The target is a toxin from Vandammella animalimorsus, or possibly one domain of it: MPVNYQLTNQAVADLASIWEYSANQWGIAQAERYVRLIDQACQALGAGRLQGQSAEAIRSGYHKYVIGQHLLFYRHQGSNPLLIVRILHQRMDAARHLE

The starting binder is a nanobody: EVQLVESGGGLVQPGGSLRLSCAASGYTSSISVMGWYRQAPGKGREFVAAILGEFFTSYADSVKGRFTISRDNSKNTVYLQMNSLRAEDTAVYYCAARRAGSGRFDYWGQGTQVTVSS

Predicted complex (target, then binder):
Amino acid sequence: MPVNYQLTNQAVADLASIWEYSANQWGIAQAERYVRLIDQACQALGAGRLQGQSAEAIRSGYHKYVIGQHLLFYRHQGSNPLLIVRILHQRMDAARHLE
Amino acid sequence: EVQLVESGGGLVQPGGSLRLSCAASGYTSSISVMGWYRQAPGKGREFVAAILGEFFTSYADSVKGRFTISRDNSKNTVYLQMNSLRAEDTAVYYCAARRAGSGRFDYWGQGTQVTVSS
């Protein structure tokens, strides 16, 4: 199976926190549905079926895409799959959390 | 309270395969992430693989392409398929689980020995 995207370790931790918060608020079924939507967005971005906005003002070469209450921050890796760097809540200061 | 029980370890030749299982029991509804760590003699515990829900997986670089983590939600069981085993994969493999809200792995199994030797 082709791999359309990769996650940083920080992005995996972001997803775990999102799942845990969602499960606590709305139950496990809703948490799994929400993170599946995030996976689908990441796959579509990696395949070129979706395109985020430039986040150049925050970090050179970065892009962002809104999904639910979160922003997917990603960058391209040349011939490698698209890299999801962070998945941050929309109210978070992205400049302080991108590295 | 959650209990994790590993199985499937053993002795295997280099290039061989093993499939580890970890069954979770007790109050499992709040477990977000399950994963595998390993510890070789005289070394610290090393991350191997983790799975969130049904489909988000993460692997250590040393095992990418050779190991596959999967989860059977109907049995509260996580698996580690280990292919193309090497001598450096010899270790005790521990199942681990992260409870919602904890931010860390709170639950650990007893470990299962994997030995890769001629």

The site on the target comprises a helical surface (N9, V12, A13, L15, A16, S17, W19, E20, V35 and D39), strand residues Y5, Q6, L7 and L83, and loop residues T8 and Q77. Numbering runs sequentially along each chain and follows no antibody scheme. All structures and outcomes here are predicted, and none is measured. Each step is compared with the working design, the best so far, which begins as the starting nanobody.

## Step 1: S58A

The predicted outcome of S58A, in CDR2, is a loss of binding. The edit removes a hydroxyl, but neither the starting nanobody nor the variant docks reliably, so contacts cannot explain the loss.

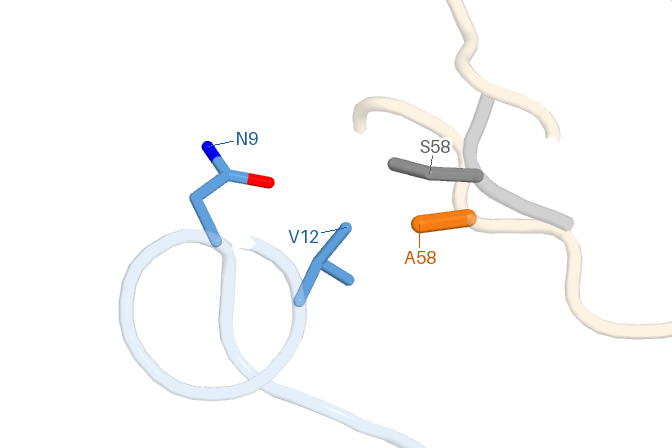
S58A near target N9 and V12, with the old side chain gray, the new one orange and target residues blue. These views use one predicted model apiece and draw its polar contacts as dashes; the text counts only contacts that most of the models share.

## Step 2: S32R/R98K

Against the working design, S32R/R98K computes as negative for binding. CDR1 gains a long cation and CDR3 trades guanidinium for an amine. Docking remains uncertain, and the two effects cannot be separated.

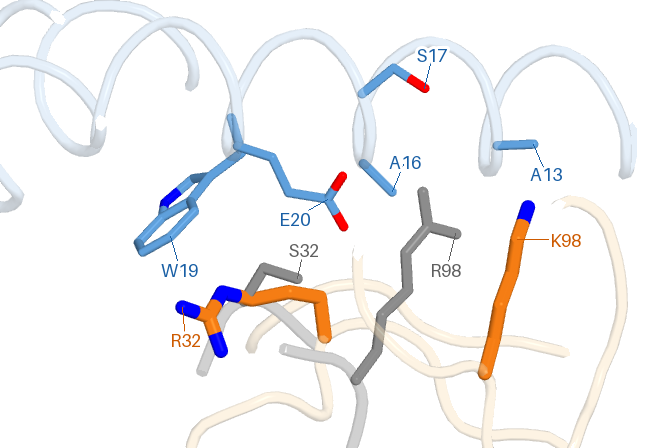
S32R/R98K with target A13, A16, S17, W19 and E20.

## Step 3: R99K

For R99K, the model expects binding to hold. This CDR3 edit preserves the positive charge and leaves the binding mode unresolved. It is not kept.

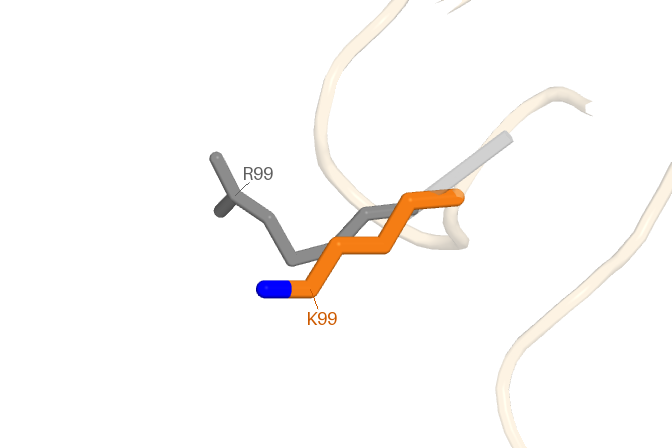
R99K, with no target residue near enough to draw.

## Step 4: S32D

After S32D, the binder is predicted to bind more loosely. Serine has now fared better than both an acid and, in a pair of edits, a base at this CDR1 position, though no dependable pose shows why.

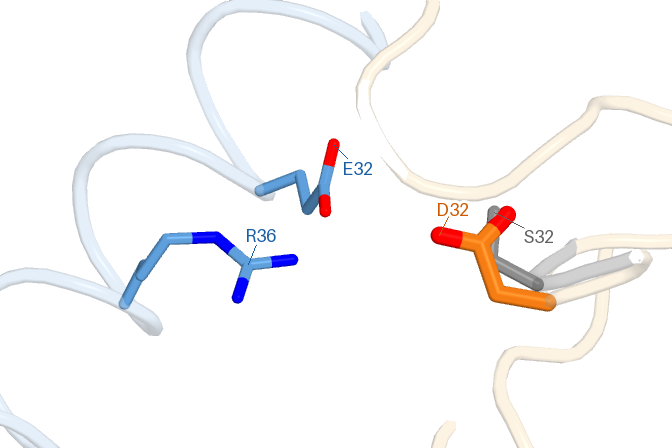
S32D with target E32 and R36, the old binder overlaid on the new pose.

## Step 5: L52I/G53N

The modelled outcome of L52I/G53N is weaker binding. The edits add a β-branch and replace a flexible glycine at adjacent CDR2 positions. Either could disturb the loop, but the placement is too uncertain to tell.

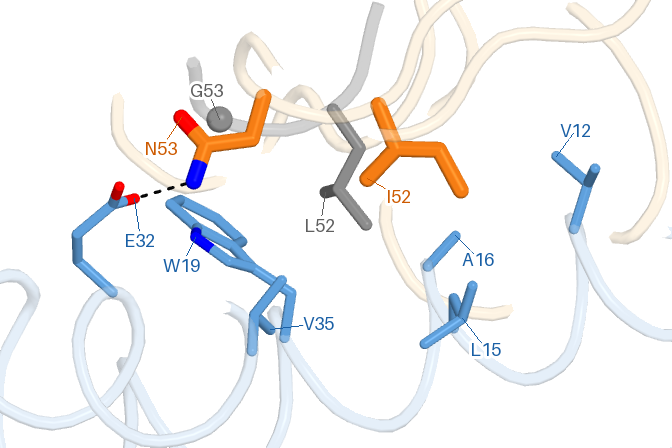
L52I/G53N with target V12, L15, A16, W19, E32 and V35.

## Step 6: S30T

Compared with the working design, S30T computes as flat for binding. The CDR1 threonine, one methyl larger than serine, only grazes target W19. The starting sequence stays in place.

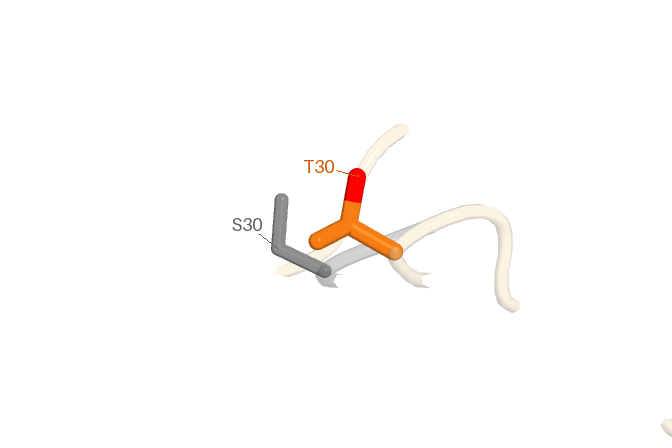
S30T, with no target residue within drawing range.

## Step 7: F55R

For F55R, the model expects binding to rise. Where the phenylalanine version had no settled placement, the CDR2 arginine forms a salt bridge with target D39. Pairing with that carboxylate, which an aromatic ring cannot do, plausibly anchors the nanobody. F55R enters the working design.

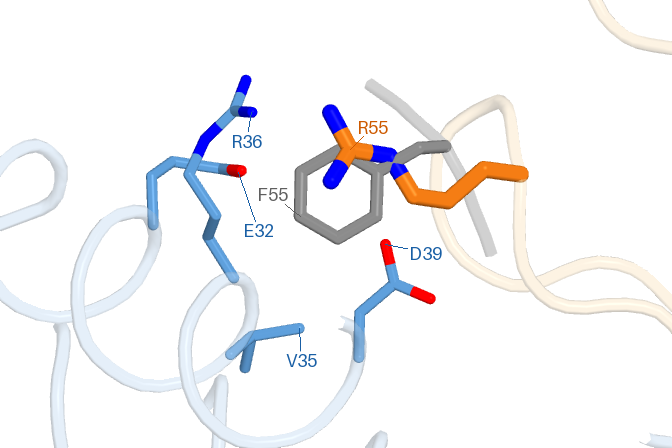
F55R with target E32, V35, R36 and D39.

## Step 8: G53F

After G53F, the binder is expected to bind as before. The CDR2 glycine made no lasting contact, whereas phenylalanine rests against target W19. Two aromatic side chains are a reasonable match, yet the contact brings no evident benefit here and the edit is set aside.

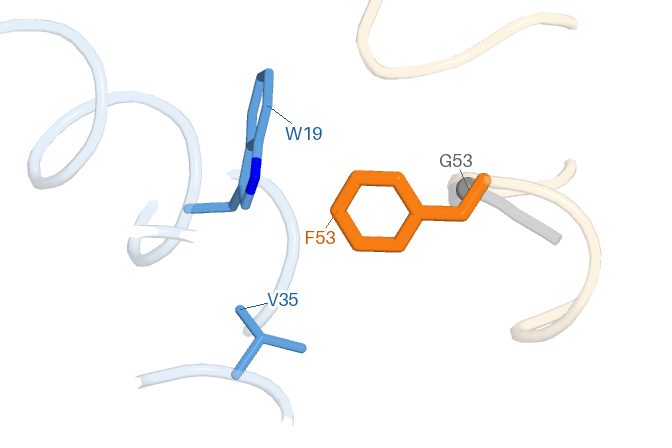
G53F with target W19 and V35.

## Step 9: R98D

The predicted outcome of R98D is a large loss of binding. In CDR3, R98 hydrogen-bonds to target S17 and forms a salt bridge with E20. With aspartate, reliable docking disappears, probably because a short acid cannot replace these bonds and would repel E20.

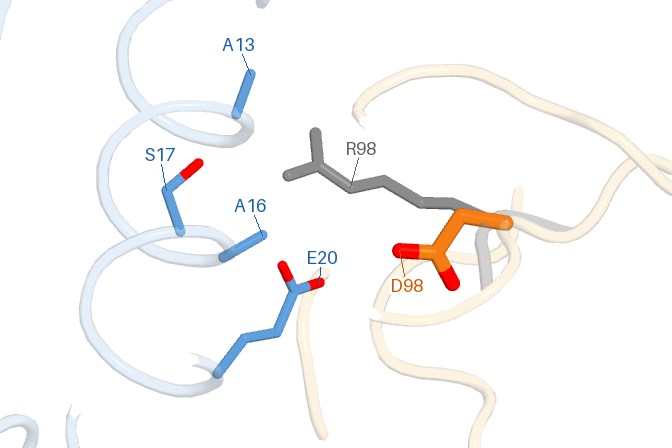
R98D overlaid on the earlier design's pose, with target A13, A16, S17 and E20.

## Step 10: L52I/S58A

Relative to the working design, L52I/S58A computes as negative for binding. Binder L52 had lain against target L15 and A16, and S58 against N9 and V12. The variant has no dependable pose, and either CDR2 edit could be responsible.

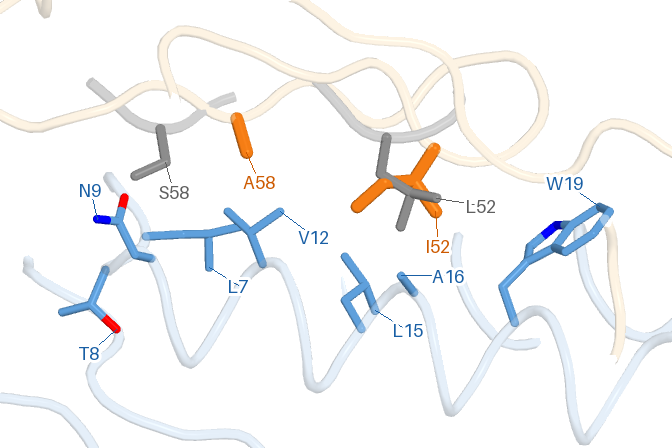
L52I/S58A with target L7, T8, N9, V12, L15, A16 and W19.

## Step 11: R55S

For R55S, the model expects binding to fall sharply. The salt bridge to target D39 is lost, along with any clear placement. Since neither phenylalanine nor small, polar serine matches arginine here, its charge and reach appear to be what count.

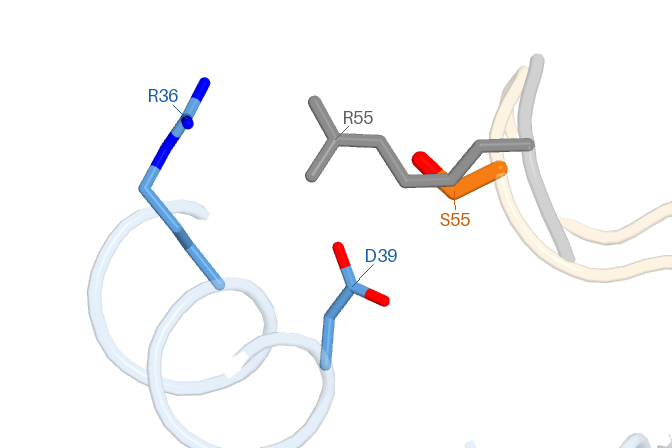
R55S overlaid on the earlier design's pose, with target R36 and D39.

## Step 12: S58D

After S58D, the binder is predicted to bind far more loosely. Serine fitted against target N9 and V12, whereas the aspartate variant no longer docks convincingly. Burying a carboxylate beside a valine is probably costly.

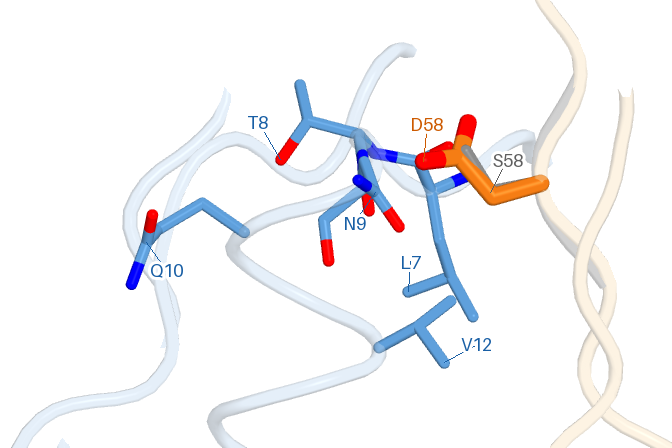
S58D overlaid on the earlier design's pose, with target L7, T8, N9, Q10 and V12.

## Step 13: S58A/F105Y

The computed outcome of S58A/F105Y is a gain in binding. Position 58 shifts from target N9 and V12 to T8. In CDR3, Y105 brushes N9, where phenylalanine had no consistent contact, and the unchanged binder V33 now meets V12.

These shifts suggest a slight reseating of the interface. S58A was unfavorable in steps 1 and 10, and F105Y is untested alone, so the credit stays with the pair. Both are carried forward.

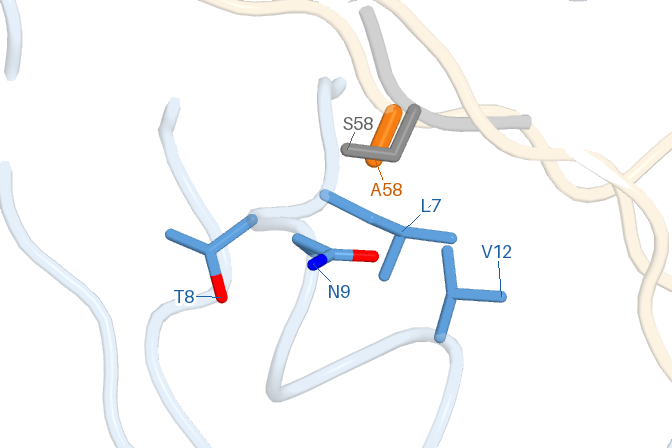
S58A with target L7, T8, N9 and V12.

## Step 14: S30R/G53F

Against the working design, S30R/G53F computes as strongly positive for binding. F53 again lies against target W19, a contact glycine lacked, while CDR1 position 30 makes no persistent contact as serine or arginine.

G53F alone was neutral in step 8, so the contacts do not fully explain this gain. It may depend on R30 or on the edits adopted since. Both edits join the working design.

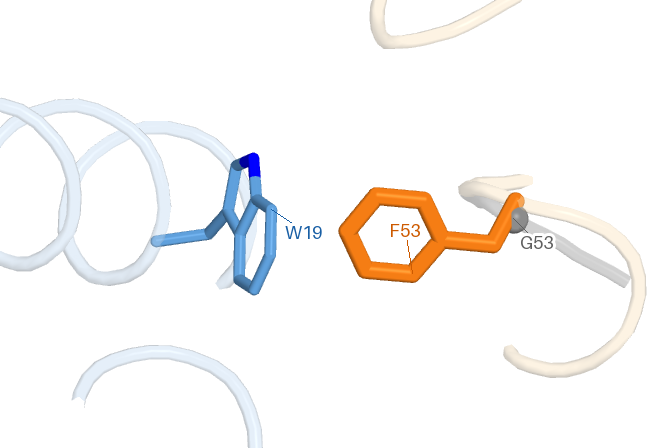
G53F with target W19.

## Step 15: L52I

For L52I, the model expects binding to drop steeply. Leucine sat against target L15 and A16, and its isomer leaves the binder without a reliable pose. As the two are similarly hydrophobic, shape is the probable cause: branching nearer the backbone may spoil a close fit. The losses in steps 5 and 10 agree with this reading.

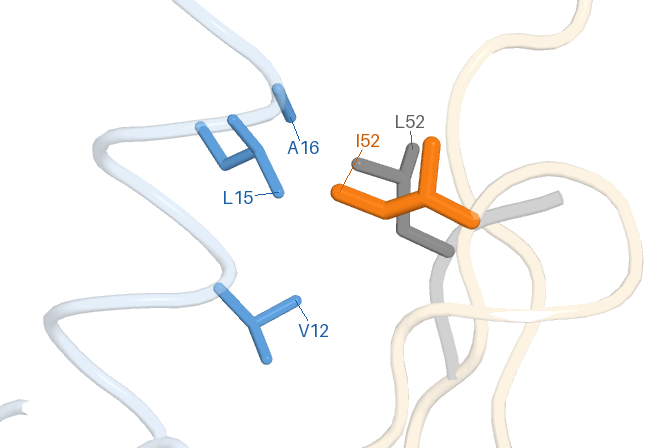
L52I with target V12, L15 and A16.

## Step 16: V33L

After V33L, the binder is predicted to bind more tightly. The CDR1 valine touched target V12, and the longer leucine covers both V12 and A13. Binder S32 also gains contact with E20, and A58 with V12. The extra carbon seems to fill space over a nonpolar patch of helix, and the edit is kept.

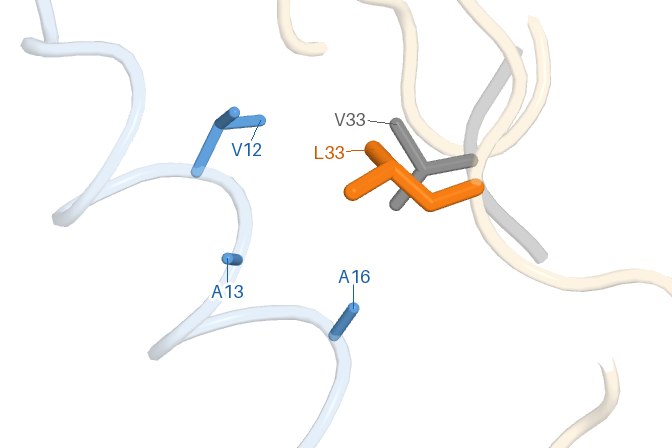
V33L with target V12, A13 and A16.

## The resulting design

The best design overall carries S30R/V33L/G53F/F55R/S58A/F105Y. It has a confidently modelled interface and is predicted to bind far better than the start: EVQLVESGGGLVQPGGSLRLSCAASGYTSRISLMGWYRQAPGKGREFVAAILFERFTAYADSVKGRFTISRDNSKNTVYLQMNSLRAEDTAVYYCAARRAGSGRYDYWGQGTQVTVSS

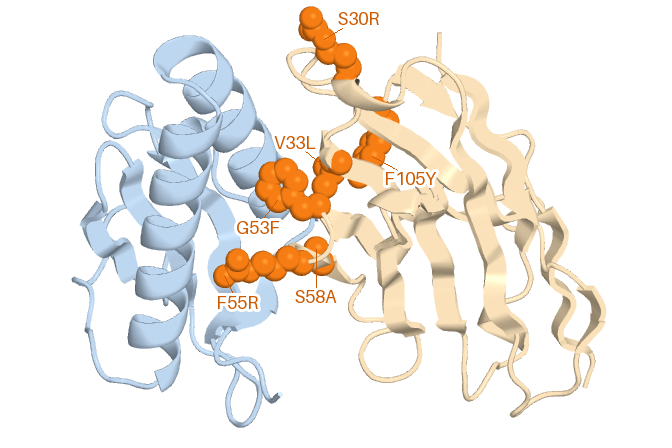
The whole final complex, with the target pale blue, the binder pale orange and side chains that differ from the start as orange spheres.

## What the target asks of a binder

The predictions favor a nonpolar center flanked by two salt bridges. Binder R55 pairs with target D39, and R98 pairs with E20 while hydrogen-bonding to S17, so arginine is favored at both positions. Target E20 also takes hydrogen bonds from binder S32 and the G101 backbone, with A100 alongside.

In the center, the models favor leucine at 33 over target V12 and A13, and leucine at 52 over L15 and A16. Position 58 suits a small, uncharged residue, finally an alanine against L7 and V12. Phenylalanine at 53 covers W19, although its predicted benefit appears only in company with other edits.

Several contacts come from residues that were never varied. Binder F56 lies across target L7, L15, V35 and D39. In the framework, Y37 hydrogen-bonds to N9, F47 sits against that same asparagine, and K64 hydrogen-bonds to Q6.

The predictions argue against aspartate at 32, 58 or 98, against giving up the positive charge at 55, and against isoleucine at 52, where even a conservative exchange is costly.